User: The target is a Malassezia ribosomal protein/NADH dehydrogenase domain-containing protein, possibly just one domain of it: MPSARELATVLEFLQTGAASRRLPGVKSLQFRVPKKFSDRRDWTLMRRELPRLVYANPALQVDVEHPNDEPPSMQVQFSNMPARTIVFGEKNASDIVRELMTMAQFTEKPASS

The starting design is a 74-residue minibinder: MSEDDEFFSPEEREEVEKSYEKLMKKTEGNPKAFQLLLIKLLNQVPEEELSPRTREIKEDWKKNGLFEAYLKAQ

Modelled complex:
């Protein structure tokens, strides 16, 4: 039976780490990953990093699909840019998060002229 | 003990990771189930038990209408 303090502690735990960052120019993420998290990279991404992103970004919509025999990837929808796709390939979870954060910086872009 | 990326002592981190894993196991990696869990947790914990940063996040969730938008999107 989790106490109110235990639950509050979990909520604080979700605020730690690099993925706990606001991404105001990102509207949605769509993950296309295997149904089983047998790969440690996918497990870390979906169980540790994604929850932090969702928590810090209340407007962010997230969908997960489990297509057969596709390379795992994440599609990123932006407010003011064309959608981009990060194919996971050899990247670890930290690399994928960093790549997302770099893309999000472009939504804060220098003044468009 | 290094403090900068640790809001928790090693014992606290181990304990909270266990609690986190129990909660996340039930979501089975489904982000909509996780969002629903978050809405529930944010409403279940009394305001005085929430840190100032957590209260700010909760208010941001409310101000953005995500509770209502999430329910309508289901």
């Amino acid at each position: 039976m989790p106490s109110a303090r235990e639950l509050a502690t979990v909520l604080e735990f979700l605020q730690t780490g690099a993925a706990s960052r606001r991404l105001p120019g990102v509207k949605s993420l769509q993950f296309r990953v295997p149904k089983k998290f047998s790969d440690r990279r996918d497990w870390t991404l979906m169980r540790r990093e994604l929850p932090r992103l969702v928590y810090a970004n209340p407007a962010l919509q997230v969908d997960v699909e489990h297509p057969n025999d596709e390379p795992p990837s994440m599609q990123v929808q932006f407010s003011n840019m064309p959608a981009r796709t990060i194919v996971f390939g050899e990247k670890n979870a930290s690399d994928i998060v960093r790549e997302l954060m770099t893309m999000a910086q472009f939504t804060e872009k220098p003044a468009s002229s | 003990m290094s403090e900068d990326d640790e809001f928790f002592s090693p014992e606290e981190r181990e304990e909270v990771e266990k609690s986190y894993e129990k909660l996340m196991k039930k979501t089975e990696g489904n982000p909509k189930a996780f969002q629903l869990l978050l809405i529930k947790l944010l409403n279940q914990v009394p305001e005085e038990e929430l840190s100032p940063r957590t209260r700010e996040i909760k208010e941001d969730w409310k101000k953005n209408g995500l509770f209502e938008a999430y329910l309508k999107a289901q």

Where do they meet?

Model: Mainly along two helical stretches of the target, one bearing L7, V10, L11, F13 and L14, the other P51, V54 and Y55. Target R22, R47 and R48 add positive charge. Every structure and outcome here is computed, and none is measured. Each variant is compared with the working design, the best one so far.

User: Tell me plainly, are E17→W, R53→H and D60→E predicted to help or harm binding?

Model: Harm. Binder W17 reaches target R48 and E60 keeps the salt bridge to target R22, but H53 loses the hydrogen bond to the backbone of target Q15. Binder F34 also leaves target V54. These losses may outweigh the gains.

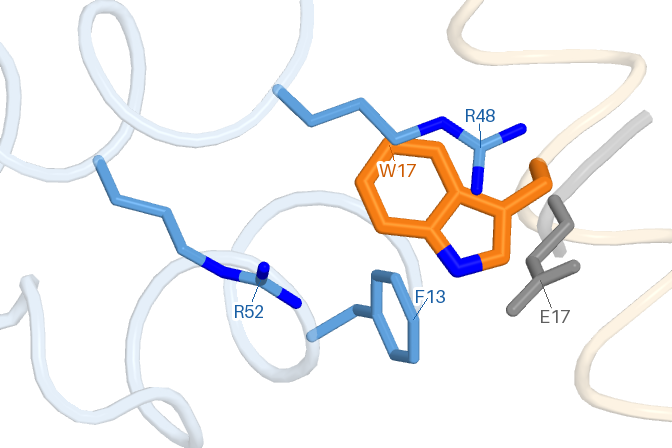
E17→W near target F13, R48 and R52, with the old side chain gray, the new one orange and target residues blue. Each close-up shows one of several predicted models, with close polar atoms joined by dashes; a bond that most other predictions lack is treated as absent in the text.

User: Is the F8→D, E28→H variant predicted to bind less well than the working design?

Model: Yes, weaker binding is predicted. Binder F8 covers target T9, E12, F13 and T16, whereas the small, charged D8 holds no lasting contact. Position 28 only grazes the target either way, so the missing ring is the likelier cause.

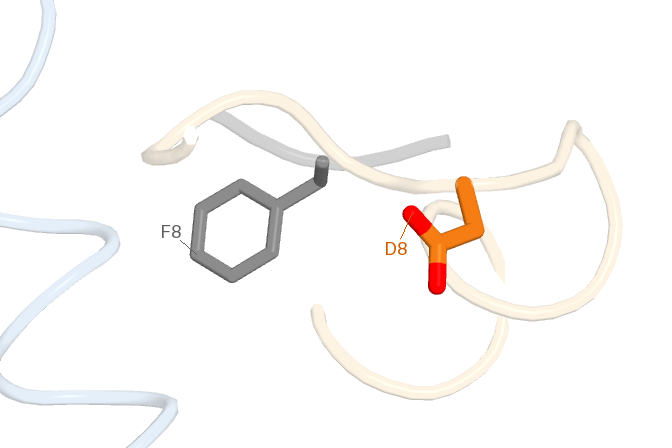
F8→D, with the old binder overlaid on the new pose and no target residue close enough to draw.

User: With G29→P, S51→P and D60→P, would the modelled complex be more or less stable?

Model: Less stable. Binder P29 gains packing on target F37 and R47, but the other prolines give up a hydrogen bond to target E12 and the salt bridge to target R22. Proline may also strain the binder's third helix at position 60.

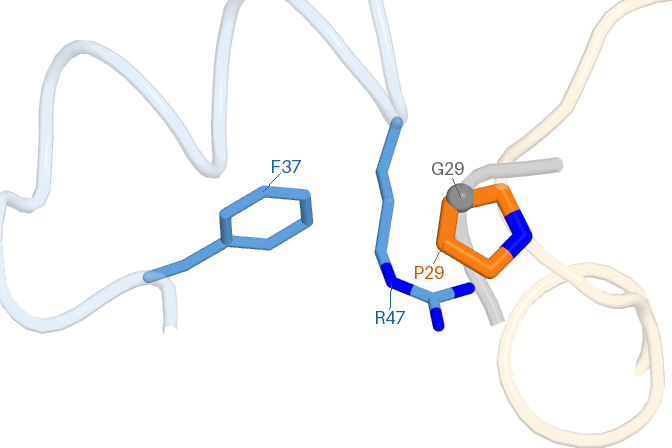
G29→P beside target F37 and R47.

User: Do Y20→F, Q44→E and V45→K help or harm predicted binding?

Model: They harm it. Binder F20 loses the hydrogen bond to the backbone of target R47 but packs more broadly. The charged E44 and K45 largely let go of target L7, a plausible cost, though no substitution is isolated.

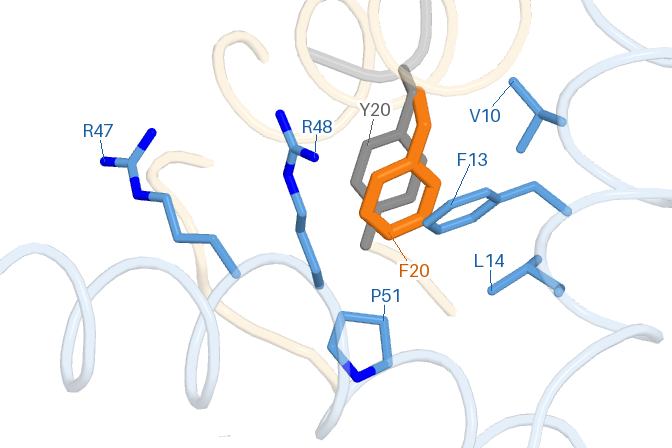
Y20→F among target V10, F13, L14, R47, R48 and P51.

User: Would one anticipate weaker predicted binding from K25→F with L66→V?

Model: No, comparable binding is predicted, and the working design stays. Binder K25 only brushes target R47, and F25 finds no steady partner. The shorter V66 withdraws from target P58, suggesting that this contact matters little.

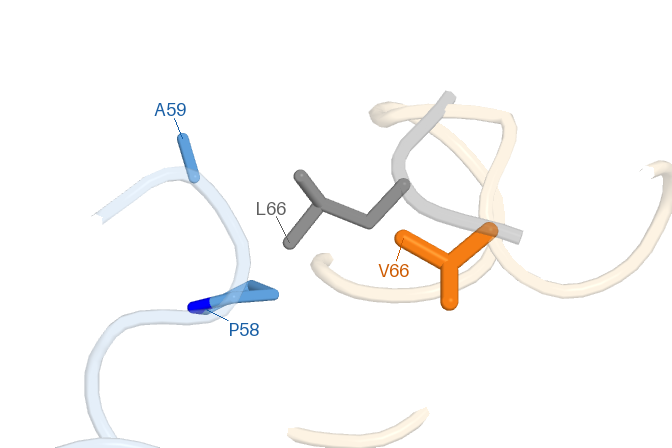
L66→V near target P58 and A59.

User: If F34→M and L38→F go in, is the predicted complex more or less stable?

Model: Much more stable, and this becomes the working design. Binder L38 rests only on target Y55, while F38 spans target L14, P51, V54 and Y55. M34 gives up target L14, keeps P51 and V54, and adds L50. A ring at 38 beside a flexible methionine probably fills this hydrophobic patch better, though the credit is shared. Binder Y20 also moves its hydrogen bond to the backbone of target R48.

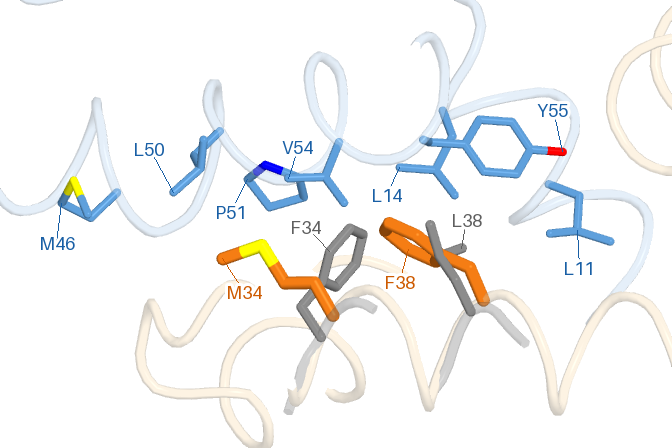
F34→M and L38→F against target L11, L14, M46, L50, P51, V54 and Y55.

User: Are E28→R, P46→A and N64→L predicted to help or harm?

Model: Harm. Binder A46 loses the proline's packing on target A4. L64 lies against target P58 and A59, but its side chain cannot replace asparagine's hydrogen bond to the P58 backbone. Either loss could matter, while R28 makes no steady contact.

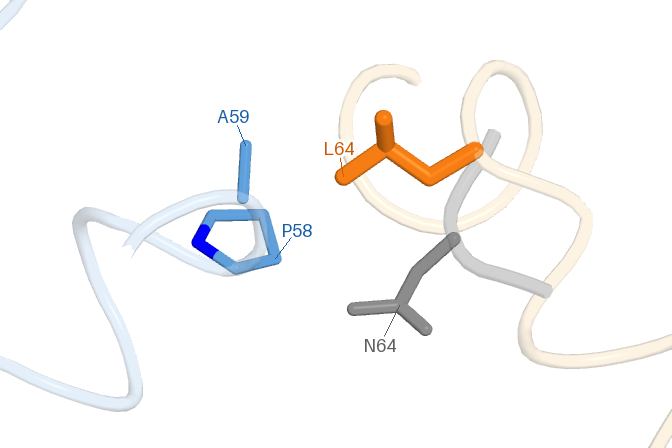
N64→L beside target P58 and A59.

User: Is the F8→I, Y20→V, L42→V variant expected to bind less well?

Model: Yes, far weaker binding is expected. Binder I8 loses target F13, V20 loses target L14 and the backbone hydrogen bond, and V42 no longer reaches target Y55. These smaller side chains probably leave the interface underfilled.

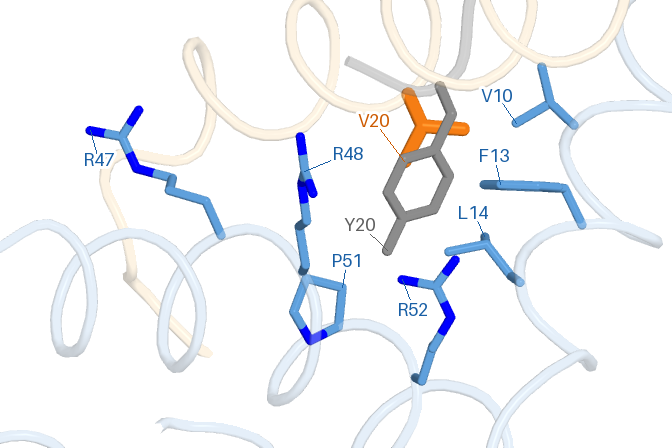
Y20→V amid target V10, F13, L14, R47, R48, P51 and R52.

User: Would R13→E, Y20→H and M34→F make the modelled complex more or less stable?

Model: Far less stable. Binder H20 hydrogen-bonds to the backbone of target R47 but abandons target F13 and L14, and binder E21 loses its salt bridge to target R48. F34 keeps the methionine's partners and position 13 is peripheral, so suspicion falls on the smaller, more polar ring at 20.

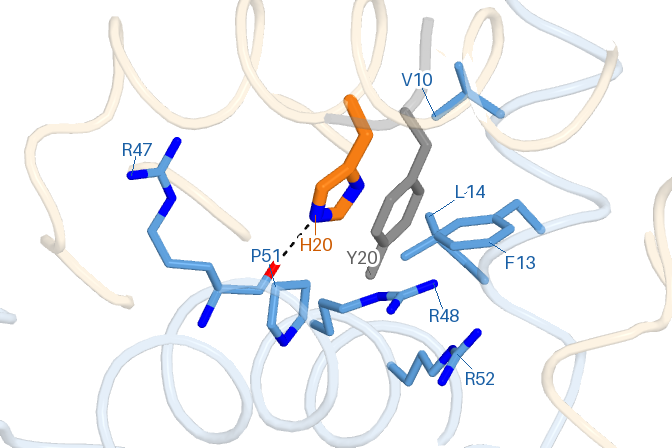
Y20→H amid target V10, F13, L14, R47, R48, P51 and R52.

User: Plainly, do E14→K, Y20→F and E21→D help or harm predicted binding?

Model: They help, and all three enter the working design. Binder F20 keeps target F13 and L14 and packs on R48 instead of hydrogen-bonding to its backbone. D21 retains the salt bridge to target R48, and K14 has no steady contact. The contacts don't clearly explain the gain, but the tyrosine hydroxyl appears dispensable, and the earlier setback with Y20→F may reflect its companion substitutions.

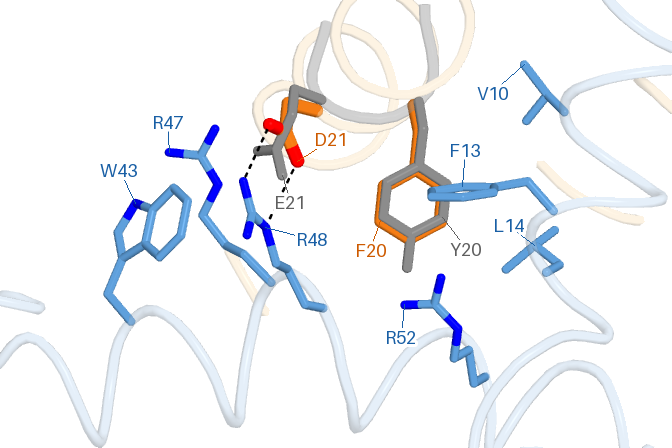
Y20→F and E21→D near target V10, F13, L14, W43, R47, R48 and R52.

User: Is weaker binding predicted with S19→N and Q35→R?

Model: Yes, weaker binding is predicted. Binder N19 newly meets target P2, and R35 packs on target V54 and hydrogen-bonds to the L60 backbone. However, binder W61 loses target V54, and binder E15 sits near the like-charged target E6, which may offset those gains.

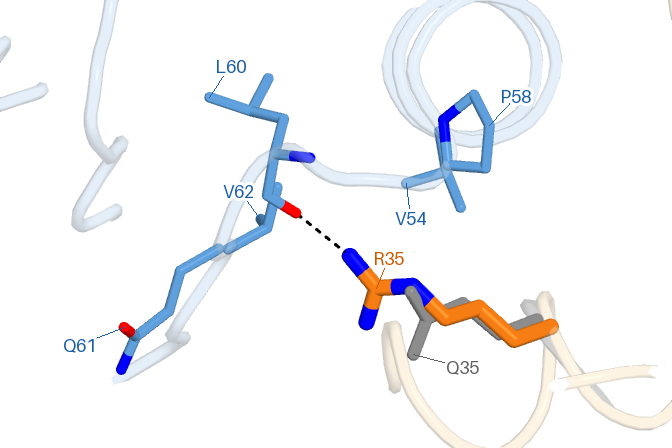
Q35→R near target V54, P58, L60, Q61 and V62.

User: With F20→W, L23→F and L41→V, is the computed complex more or less stable?

Model: Much less stable. Binder W20 spreads onto target R47, P51 and R52, F23 adds target P2 and L7, and V41 keeps the leucine's partners. Yet binder V16 loses target V10 and binder W61 loses target V54. The added bulk may disturb the fit.

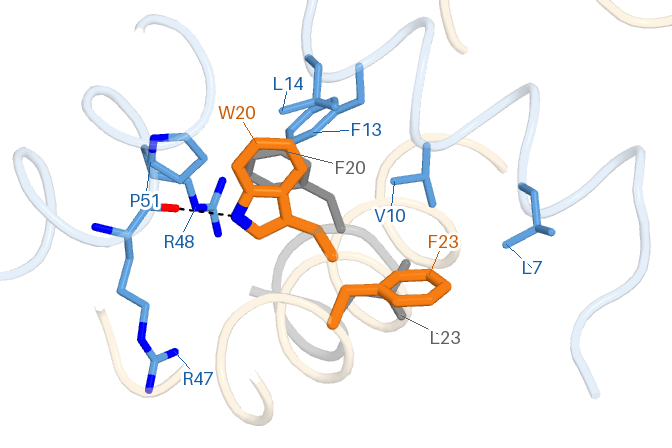
F20→W and L23→F against target L7, V10, F13, L14, R47, R48 and P51.

User: Are F8→L and P31→L predicted to help or harm binding?

Model: Harm, and greatly. Binder L8 trades target F13 and T16 for T9, while L31 leaves target V64 for V54 and Q61. Binder D8, I8 and L8 all lose target F13, suggesting that the ring matters, though losing the proline could contribute too.

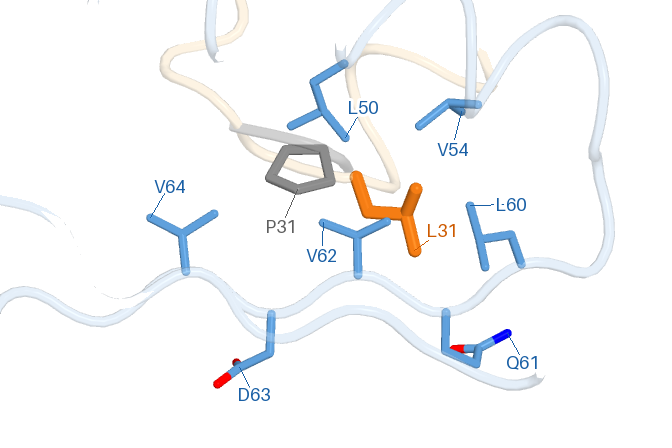
P31→L near target L50, V54, L60, Q61, V62, D63 and V64.

User: Would the K40→E, W61→Y variant be expected to bind less well?

Model: Yes, weaker binding is expected. Binder Y61 keeps target P58 and the hydrogen bond to the Y55 backbone, but loses packing on target V54 and Y55. Position 40 has no steady contact, so tryptophan's broader ring is probably what is missed.

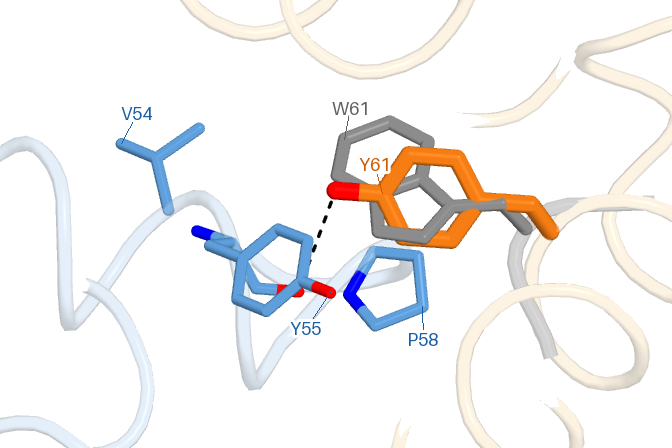
W61→Y beside target V54, Y55 and P58.

User: If D21→W and Q35→F go in, is the predicted complex more or less stable?

Model: Far less stable. Binder W21 packs on target W43 and R47 but forfeits the salt bridge to R48. F35 settles on target V54 and P58 while binder W61 loses V54, as it does with R35. Lost charge pairing and crowding are both plausible causes.

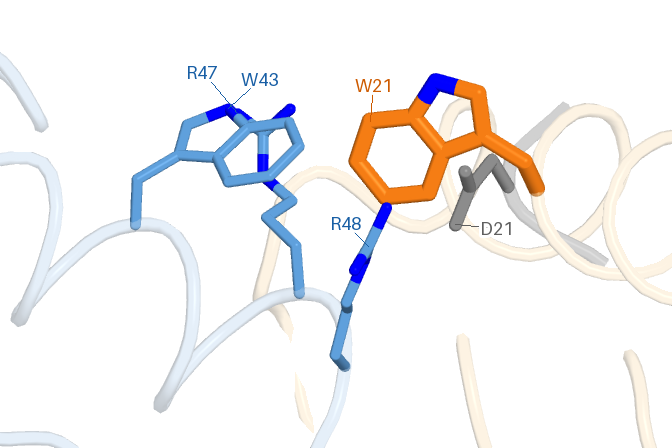
D21→W near target W43, R47 and R48.

User: Do L41→H and I57→L help or harm predicted binding?

Model: Neither, really, so they are not kept. The pose shifts: binder H41 exchanges target L11 for A4 and A8, and L57 exchanges target Y55 for L11. Binder P31 loses target V62 and V64 while binder L23 gains target P2 and L7. The changes seem to balance.

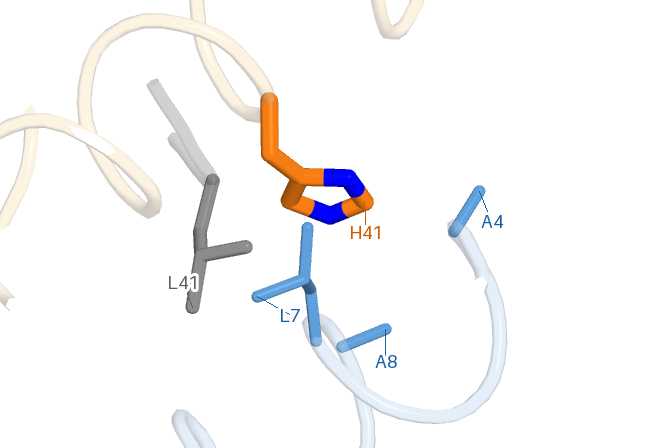
L41→H near target A4, L7 and A8, with the old binder overlaid on the new pose.

User: Would one anticipate weaker predicted binding from V45→P with D60→E?

Model: Yes, much weaker binding is predicted. Binder P45 keeps target A8 but loses L7, and E60 still pairs with target R22. Such small contact changes hardly explain the drop, although proline might distort the binder's loop.

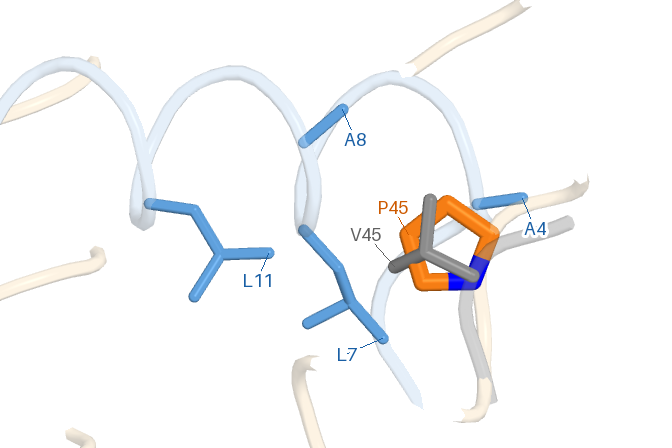
V45→P near target A4, L7, A8 and L11.

User: Would S19→Y, F20→D and F38→V leave the modelled complex more or less stable?

Model: Far less stable, and the binder can no longer be placed reliably, so its new contacts are unknown. Both rings that covered target L14 are gone, one replaced by a charge, which probably undermines the hydrophobic core of the interface.

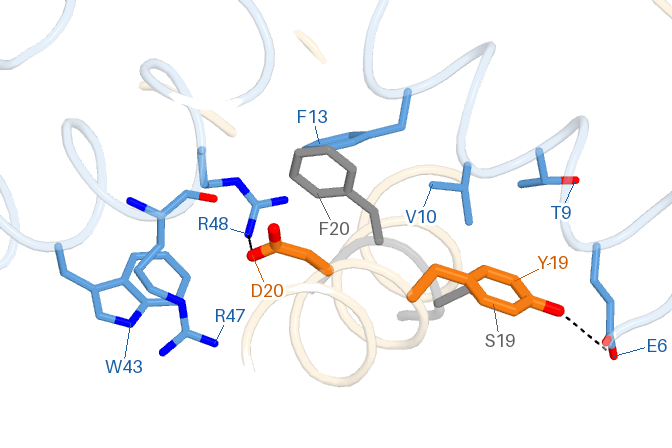
F20→D and S19→Y in an uncertain pose near target E6, T9, V10, F13, W43, R47 and R48.

User: Are E17→D and G29→L predicted to help or harm?

Model: Harm, by a wide margin. Binder D17 swaps packing on target F13 for a salt bridge to R48, and L29 presses on target F37, M46 and R47. Binder V16 loses target V10 and binder W61 loses target V54. As with P29, the binder's loop may need glycine's flexibility, though neither variant isolates this.

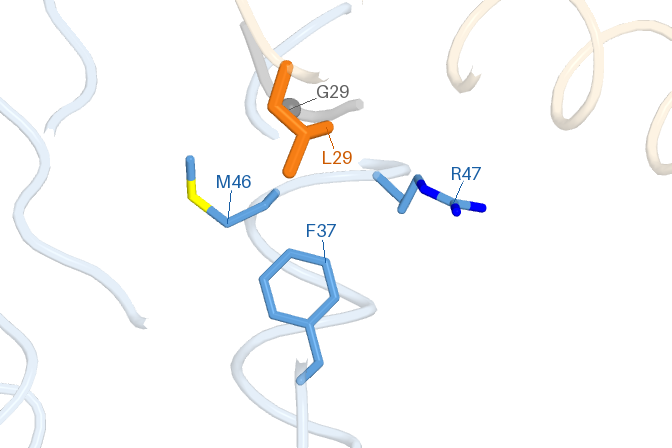
G29→L beside target F37, M46 and R47.

User: Which design is best overall?

Model: The one carrying E14→K, Y20→F, E21→D, F34→M and L38→F. It has a confidently modelled interface and is predicted to bind far better than the start: MSEDDEFFSPEERKEVEKSFDKLMKKTEGNPKAMQLLFIKLLNQVPEEELSPRTREIKEDWKKNGLFEAYLKAQ

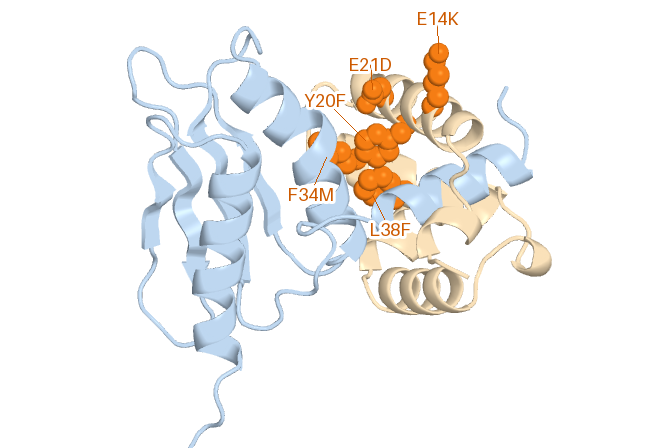
The final complex, with the target pale blue, the binder pale orange and side chains that differ from the start as orange spheres.

User: What does this target want from a binder?

Model: The predictions favor a closely fitted hydrophobic core: phenylalanine at binder 38 with methionine at 34 over target L14, L50, P51, V54 and Y55, phenylalanines at 8 and 20 on target F13, and tryptophan at 61 across target V54, Y55 and P58. Binder L42 and V45 extend the packing to target L11 and L7. Around the edge, they favor aspartates at 21 and 60 facing target R48 and R22, and hydrogen bonding from binder S51, T54 and N64.

They disfavor shrinking or charging those aromatic positions, adding bulk at 29 or 35, enlarging 20 and 23 together, and placing proline at 45 or 60. Because the substitutions come in groups, these preferences are inferences. Extra contacts often accompany weaker predicted binding when existing ones are lost.